Client: The target is an outer membrane beta-barrel protein from Vibrio. Such barrels present a largely greasy wall, where one patch can look much like another. What chemistry lets a small helical binder settle in one place?

The target sequence is: MNKFKYLTPLLLFFPSFSQASFLVGASIGEQYVDSNNKHIKEKDKISYSGTIGYEFSKYFAIYGELASLGSISIPNQNHYDIKSIGAAVSPQLPLGNIWFFEDNTVYAKLGYHKWDMDINQTKHIYDEDIYWSVGWRSILVGSLYSDLEFSEYKIEKKDYSSLDLSIRELSFGLTYKF

The starting 70-residue minibinder is: SKEEIEELKKIHKDNIKEAQATYGEIEEEKKKAGGEERKKLEEYQTEVKVILVLNFAGLAYLYFHELINQ

Structure prediction before any mutation:
Amino acid sequence: MNKFKYLTPLLLFFPSFSQASFLVGASIGEQYVDSNNKHIKEKDKISYSGTIGYEFSKYFAIYGELASLGSISIPNQNHYDIKSIGAAVSPQLPLGNIWFFEDNTVYAKLGYHKWDMDINQTKHIYDEDIYWSVGWRSILVGSLYSDLEFSEYKIEKKDYSSLDLSIRELSFGLTYKF
Amino acid sequence: SKEEIEELKKIHKDNIKEAQATYGEIEEEKKKAGGEERKKLEEYQTEVKVILVLNFAGLAYLYFHELINQ
Repeated sequence: MNKFKYLTPLLLFFPSFSQASFLVGASIGEQYVDSNNKHIKEKDKISYSGTIGYEFSKYFAIYGELASLGSISIPNQNHYDIKSIGAAVSPQLPLGNIWFFEDNTVYAKLGYHKWDMDINQTKHIYDEDIYWSVGWRSILVGSLYSDLEFSEYKIEKKDYSSLDLSIRELSFGLTYKF
Repeated sequence: SKEEIEELKKIHKDNIKEAQATYGEIEEEKKKAGGEERKKLEEYQTEVKVILVLNFAGLAYLYFHELINQ
């Protein structure tokens, strides 16, 4: 009886590490708040993020992310600055060359983030939730890539439902592959 | 205003069209060039691609802005 017959399917999920790359990126975007509380409004719609990642193959990567998701205002003119730290898994689909764009990849991210709201610079509330993204990456020059990415960050305080909202974002970024 | 947004979209679309044409012209010149001249053409073509990417990003932002605000 040969036990190693059952290991072959698992090897199909572990791609060659000779294709592996470290990724470092930065992005800027515009955010939109989606909430059931109609009194919540965007105040600073500009978002920024920094990412690190490890691309195991052209089909799979993982990412760590730090983000400033802009700011909102809530009744009584409270000002909330929103920051996030997260990690995600990223299935990828390489598409080759499309028009004048070379080495194209479409990707998704599915992950968790820990968010923090700074209320009038005096008080912090925080919790964790999911986020997801879909994006398009194409080579600019050498190891430098550009990204166009749409994301949704869930922000729910588990014991404070009036702050249940989502941040939706379209961002443009640059990613360097080592 | 919506009229200003449509004018900006047209500017980005026109820039994309011009950059695509310039990209193609540089590609043909690269086939005739070698050595250092080819390297300089490749650098210029990269600059044209950056212009293409920025205008696509700008166009995407304009459509996103309309979608979210309507």

Consultant: We can follow that mutant by mutant, comparing each with the working design, the best so far. Every structure here, and every gain, loss or tie, is a computed estimate rather than a measurement. The starting design has no reliable modelled position on the barrel.

Client: Take Y23L/I68V, in the binder's first and second helices respectively. Does it retain, exceed or fall short of the starting design's binding?

Consultant: It is predicted to fall short. Both side chains shrink, but with no dependable placement before or after, contacts cannot explain the loss.

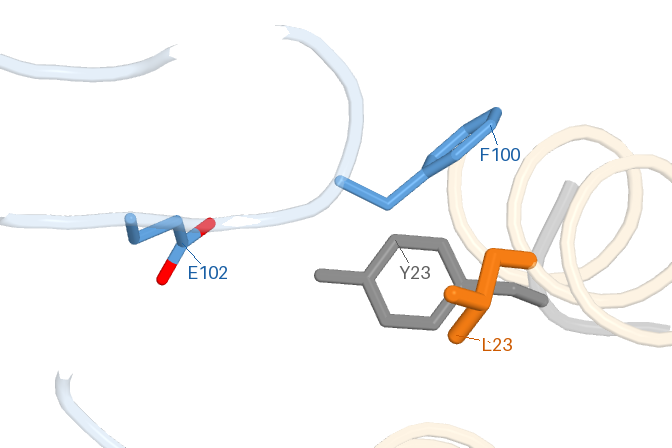
Y23L near target Phe100 and Glu102, with the old side chain gray, the new one orange and target residues blue. These views use one predicted model apiece and draw its polar contacts as dashes; the text goes by what most predictions agree on, which may be fewer bonds.

Client: How does Y61N/N69D rank? Both are in the second helix, with no known partners.

Consultant: About level, by prediction. Trading a ring for an amide and adding an acid leaves the binder unplaced, and neither substitution is kept.

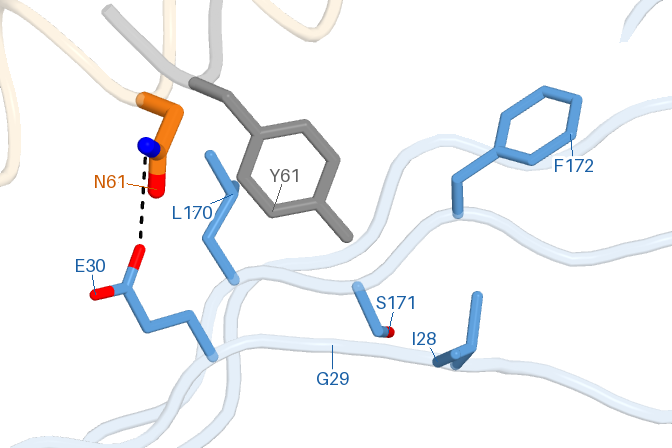
Y61N near target Glu30, Leu170 and Phe172.

Client: Does Y61F/F64R, in that same unplaced helix, help or hurt?

Consultant: It hurts predicted binding. One ring loses its hydroxyl and another gives way to a positive charge, but their effects cannot be separated.

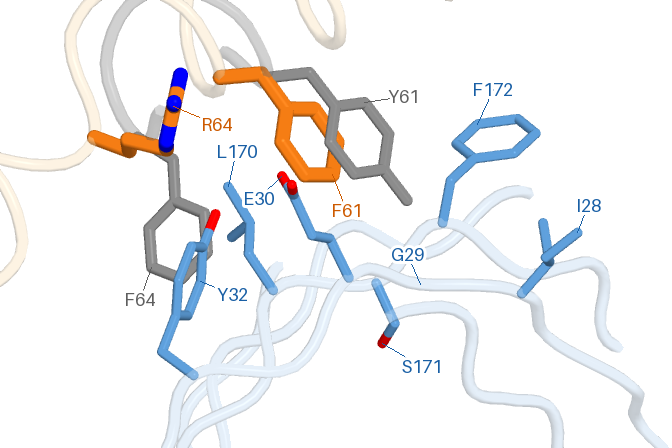
Y61F/F64R near target Glu30, Tyr32 and Leu170.

Client: How does V53I alter the interaction? Binder Val53, also in the second helix, has no established contacts.

Consultant: The modelled interaction is diminished. The extra carbon brings no settled position, so the reason is unclear.

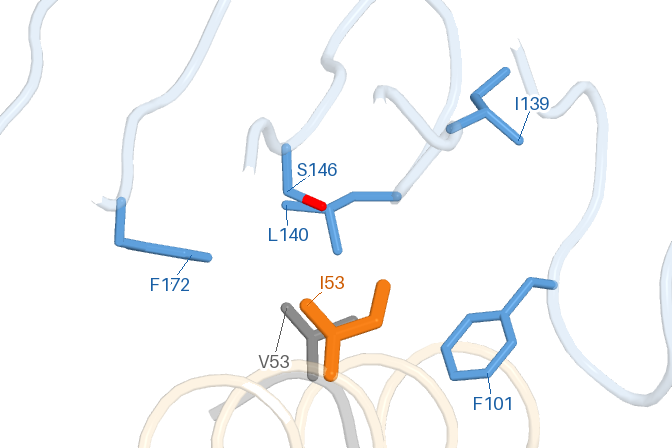
V53I near target Phe101, Ile139 and Leu140.

Client: Would A60L, further along that helix and equally without known partners, make the binder hold more firmly?

Consultant: No, less firmly, the prediction says. There is still no trustworthy interface from which to read a cause.

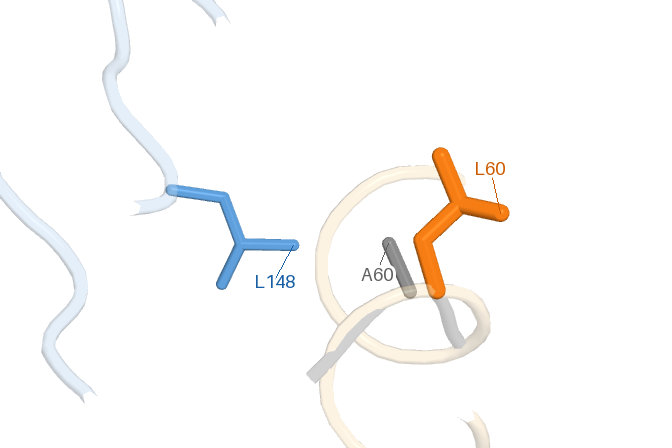
A60L near target Leu148, with the old binder overlaid on the new pose.

Client: Binder Lys49, earlier in that helix, has no assigned contacts either. Does K49Y match, exceed or trail the starting design?

Consultant: It trails in computed binding. Replacing a charge with a ring leaves the placement uncertain, and the starting sequence remains the working design.

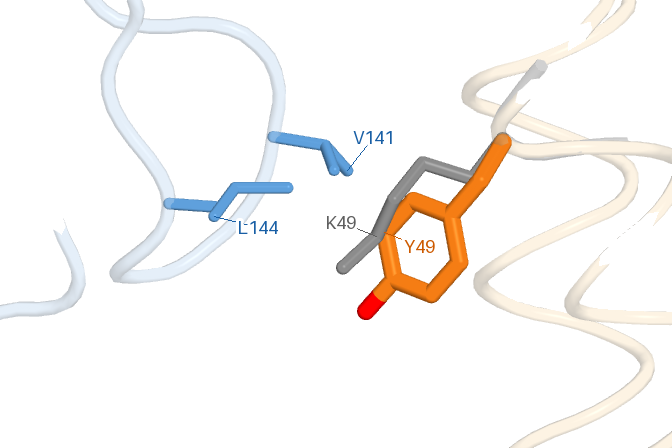
K49Y near target Val141 and Leu144, with the old binder overlaid on the new pose.

Client: Where does V53K/H65R rank? Neither original residue has a defined partner.

Consultant: Far above in predicted binding, and it becomes the working design. The second helix now has a credible position. Binder Lys53 lies against target Phe100, Phe101 and Leu140, forms a salt bridge with the loop residue Glu102, and hydrogen-bonds to the backbone of Ile139. Binder Arg65 pairs with target Glu30 on a strand. Two charge pairs about three helical turns apart plausibly fix the helix in register, though this mutant cannot divide the credit.

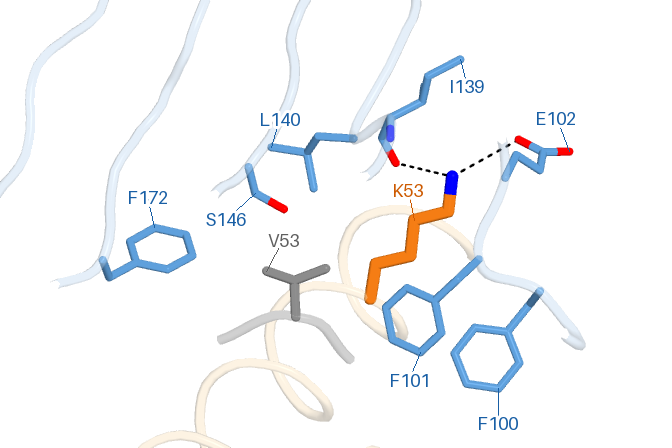
V53K with target Phe100, Phe101, Glu102, Ile139 and Leu140.

Client: Does K53F help or hurt? It replaces the lysine touching that loop and the Ile139 backbone.

Consultant: It hurts predicted binding badly, and the reliable placement disappears even with Arg65 present. Phenylalanine offers greasy surface but neither charge nor a side-chain hydrogen-bond donor, which suggests that the lysine's polar tip matters.

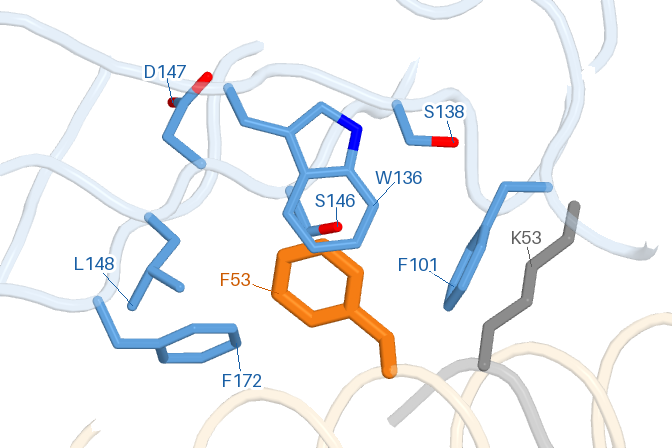
K53F near target Phe101, Trp136 and Phe172.

Client: What does A57I do to the interaction? Binder Ala57 rests against target Phe172.

Consultant: The modelled interaction is enhanced, and A57I joins the working design. Isoleucine keeps Phe172 and also reaches target Phe101 and Trp136, probably filling space among the rings that a methyl group leaves empty. Nearby, binder Phe56 gains target Trp99 and Trp136, and Lys53 adds a hydrogen bond to the Leu140 backbone.

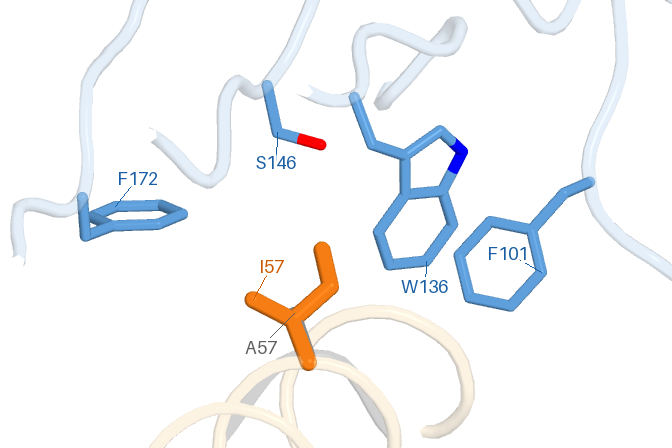
A57I among target Phe101, Trp136 and Phe172.

Client: On this working design, would A60L give a firmer hold? Binder Ala60 only grazes target Leu148.

Consultant: No, the expected hold is about the same, so alanine stays. Leucine reaches target Trp136, but binder Phe56 loses that ring, so one contact may simply replace another. The same substitution was unfavorable in the starting design, so background matters.

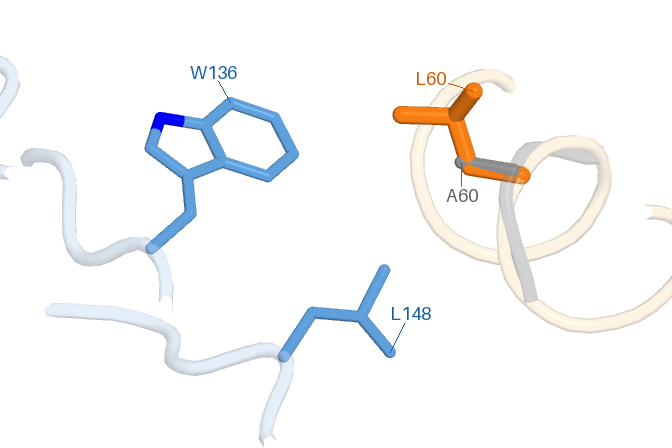
A60L with target Trp136 and Leu148.

Client: Binder Gln20, in the first helix, brushes target Phe100. Does Q20L retain, exceed or fall short of the working design's binding?

Consultant: It is predicted to retain it, and is not adopted. Leucine makes fuller contact with Phe100, but this spot seems peripheral.

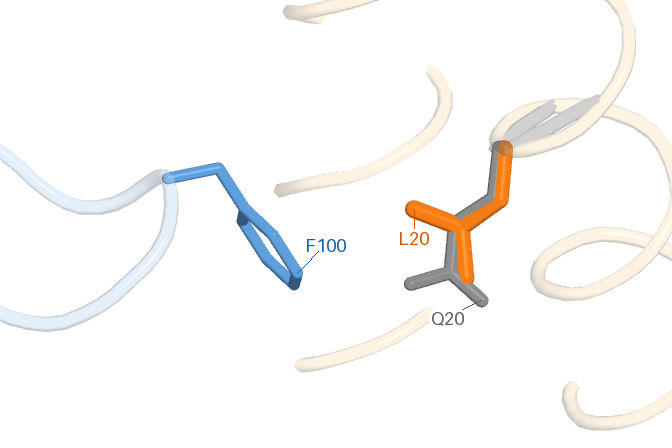
Q20L beside target Phe100.

Client: How does Q20L/F64L rank? Alongside that glutamine, it replaces binder Phe64, which leans on target Leu148 and Leu170.

Consultant: Level in the predictions, so neither is kept. Leu64 touches both target leucines, suggesting that this patch accepts a nonpolar side chain without a ring. Leu20 has no lasting contact this time.

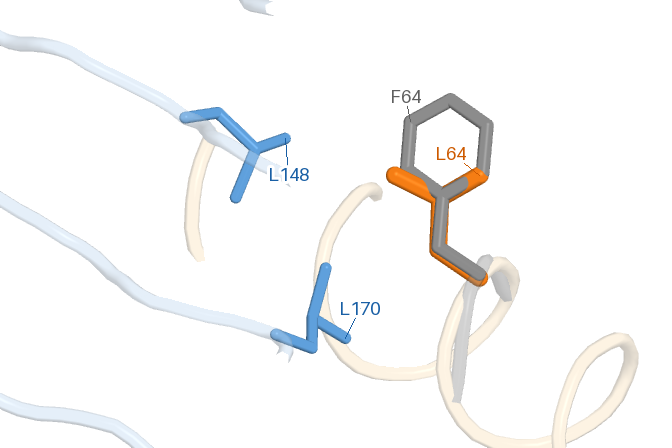
F64L against target Leu148 and Leu170.

Client: Is K53I a help or a hindrance? Lys53 has its nonpolar neighbors, the Glu102 salt bridge and both backbone hydrogen bonds.

Consultant: A severe hindrance to predicted binding, and the binder again has no dependable position. Isoleucine suits position 57, but here it presumably fails because it cannot replace the polar links.

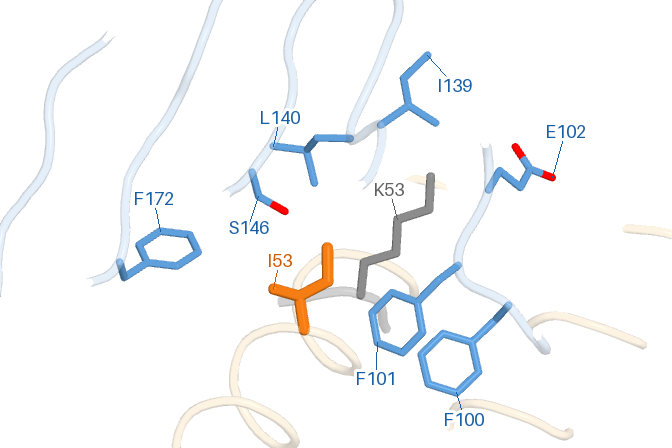
K53I near target Phe101, Glu102, Ile139 and Leu140.

Client: How does K53V/Y61F change the interaction? Besides that lysine, it replaces binder Tyr61, which touches target Glu30, Leu148, Leu170 and Ser171 and hydrogen-bonds to Glu30 and the Leu170 backbone.

Consultant: The computed interaction is greatly diminished, and the binder shifts. Val53 keeps only Leu140. Phe61 touches target Gly29, Glu30, Leu170 and Ser171 but makes neither hydrogen bond. Binder Lys49, Val50 and Leu54 lose nonpolar contacts, and a few new contacts elsewhere do not compensate. Losing the lysine could explain the drop alone, so the hydroxyl's worth stays unknown.

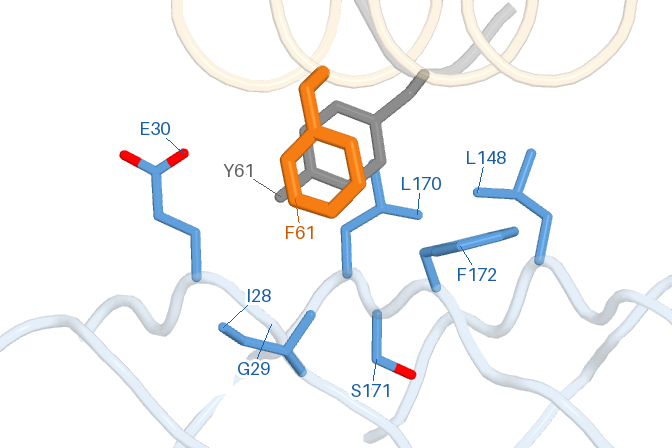
Y61F with target Gly29, Glu30, Leu170 and Ser171.

Client: Binder Phe56 nestles against target Trp99, Phe100, Phe101 and Trp136. Would F56M hold more firmly?

Consultant: No, about as firmly in the model, and phenylalanine stays. Methionine keeps only Trp99 and Phe101, so a flexible nonpolar chain apparently covers enough of this aromatic cluster.

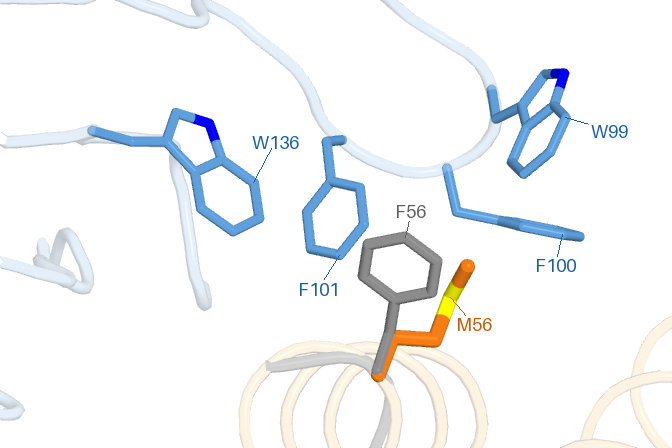
F56M with target Trp99, Phe100, Phe101 and Trp136.

Client: Binder Leu52 touches target Phe100. Does L52F match the working design, surpass it or fall short?

Consultant: It matches it in predicted binding and is not carried forward. The ring adds target Trp99 and Phe101, yet the contacts do not explain why that earns nothing.

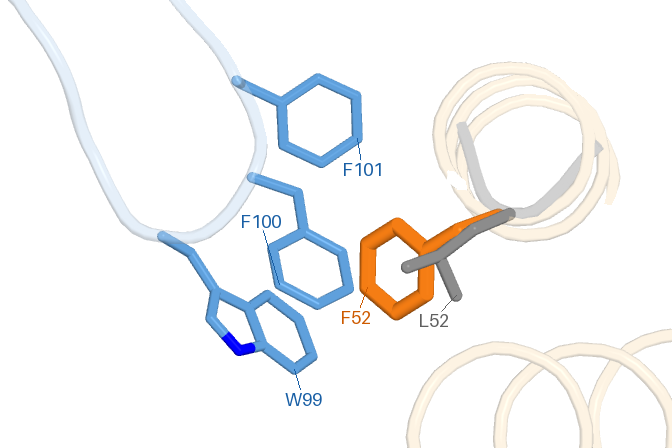
L52F beside target Trp99, Phe100 and Phe101.

Client: Where does K53Y/F64W rank? It replaces the lysine at Glu102 and the phenylalanine on Leu148 and Leu170.

Consultant: Far below in computed binding, with the binder displaced. Tyr53 meets target Phe101, Trp136, Ser138, Leu140 and Ser146, without the salt bridge or backbone bonds. Trp64 hydrogen-bonds to Glu30 and touches target Tyr32, Phe150, Arg168, Glu169 and Leu170. Binder Lys49, Val50 and Leu54 again lose contacts. The missing lysine is the likely cause, though tryptophan's own effect is unresolved.

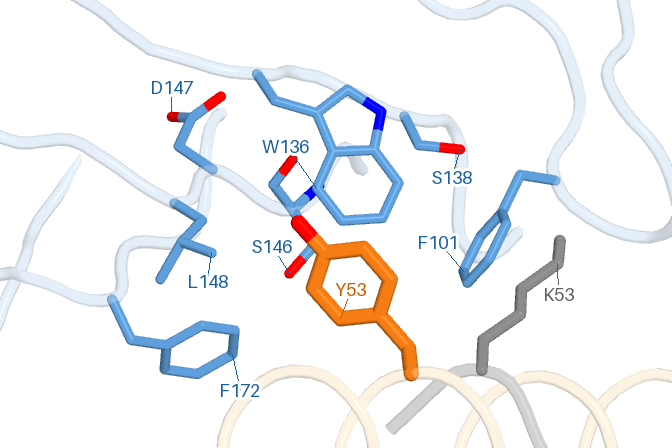
K53Y near target Phe101, Trp136, Ser138 and Ser146.

Client: And does K53E help or hurt? It reverses the charge of the residue linked to Glu102 and the Ile139 and Leu140 backbone.

Consultant: It hurts predicted binding greatly. Glu53 still lies against Phe100, Phe101 and Leu140, but the polar links vanish, and binder Val50 loses target Val141. A carboxylate should repel Glu102 and cannot donate hydrogen bonds to backbone carbonyls. Since the position's nonpolar contacts survive, this strongly suggests that the lysine's positive tip is what counts.

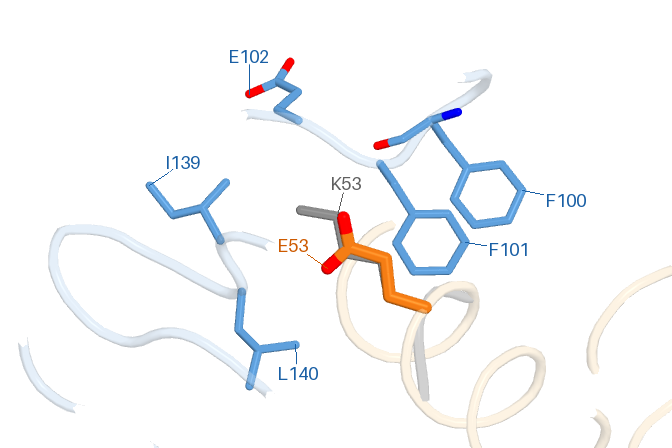
K53E with target Phe100, Phe101, Glu102, Ile139 and Leu140.

Client: Which design comes out best overall?

Consultant: The one carrying V53K/A57I/H65R, with a confidently modelled interface and far better predicted binding than the start.

Its sequence is: SKEEIEELKKIHKDNIKEAQATYGEIEEEKKKAGGEERKKLEEYQTEVKVILKLNFIGLAYLYFRELINQ

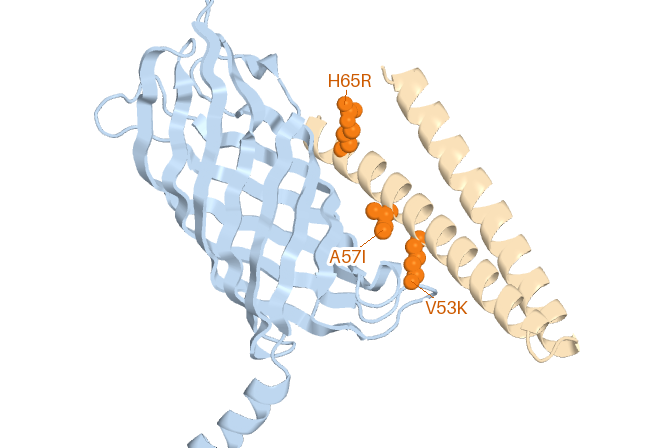
The whole final complex, with the target pale blue, the binder pale orange and the side chains that differ from the start as orange spheres.

Client: So what does this target want from a binder?

Consultant: The predictions favor one helix with a nonpolar face and well-placed positive charges. Above all they favor lysine at binder position 53, its stem against target Phe100, Phe101 and Leu140, its tip reaching Glu102 and the Ile139 and Leu140 backbone. They also prefer isoleucine to alanine at 57, among target Phe101, Trp136 and Phe172.

Binder Lys49 also pairs with Glu102, while Tyr61 and Arg65 engage Glu30, although none is varied alone in the settled interface. Binder Val50 and Leu54 cover target Leu140, and Ile68 meets Tyr32, Phe150 and Leu170. Positions 52, 56 and 64 accept each of the nonpolar alternatives tried, leucine at 64 and methionine at 56 among them.

Avoid nonpolar, aromatic or acidic replacements for Lys53, and do not count on bulk alone: extra contact at 20, 52 or 60 brings no predicted gain.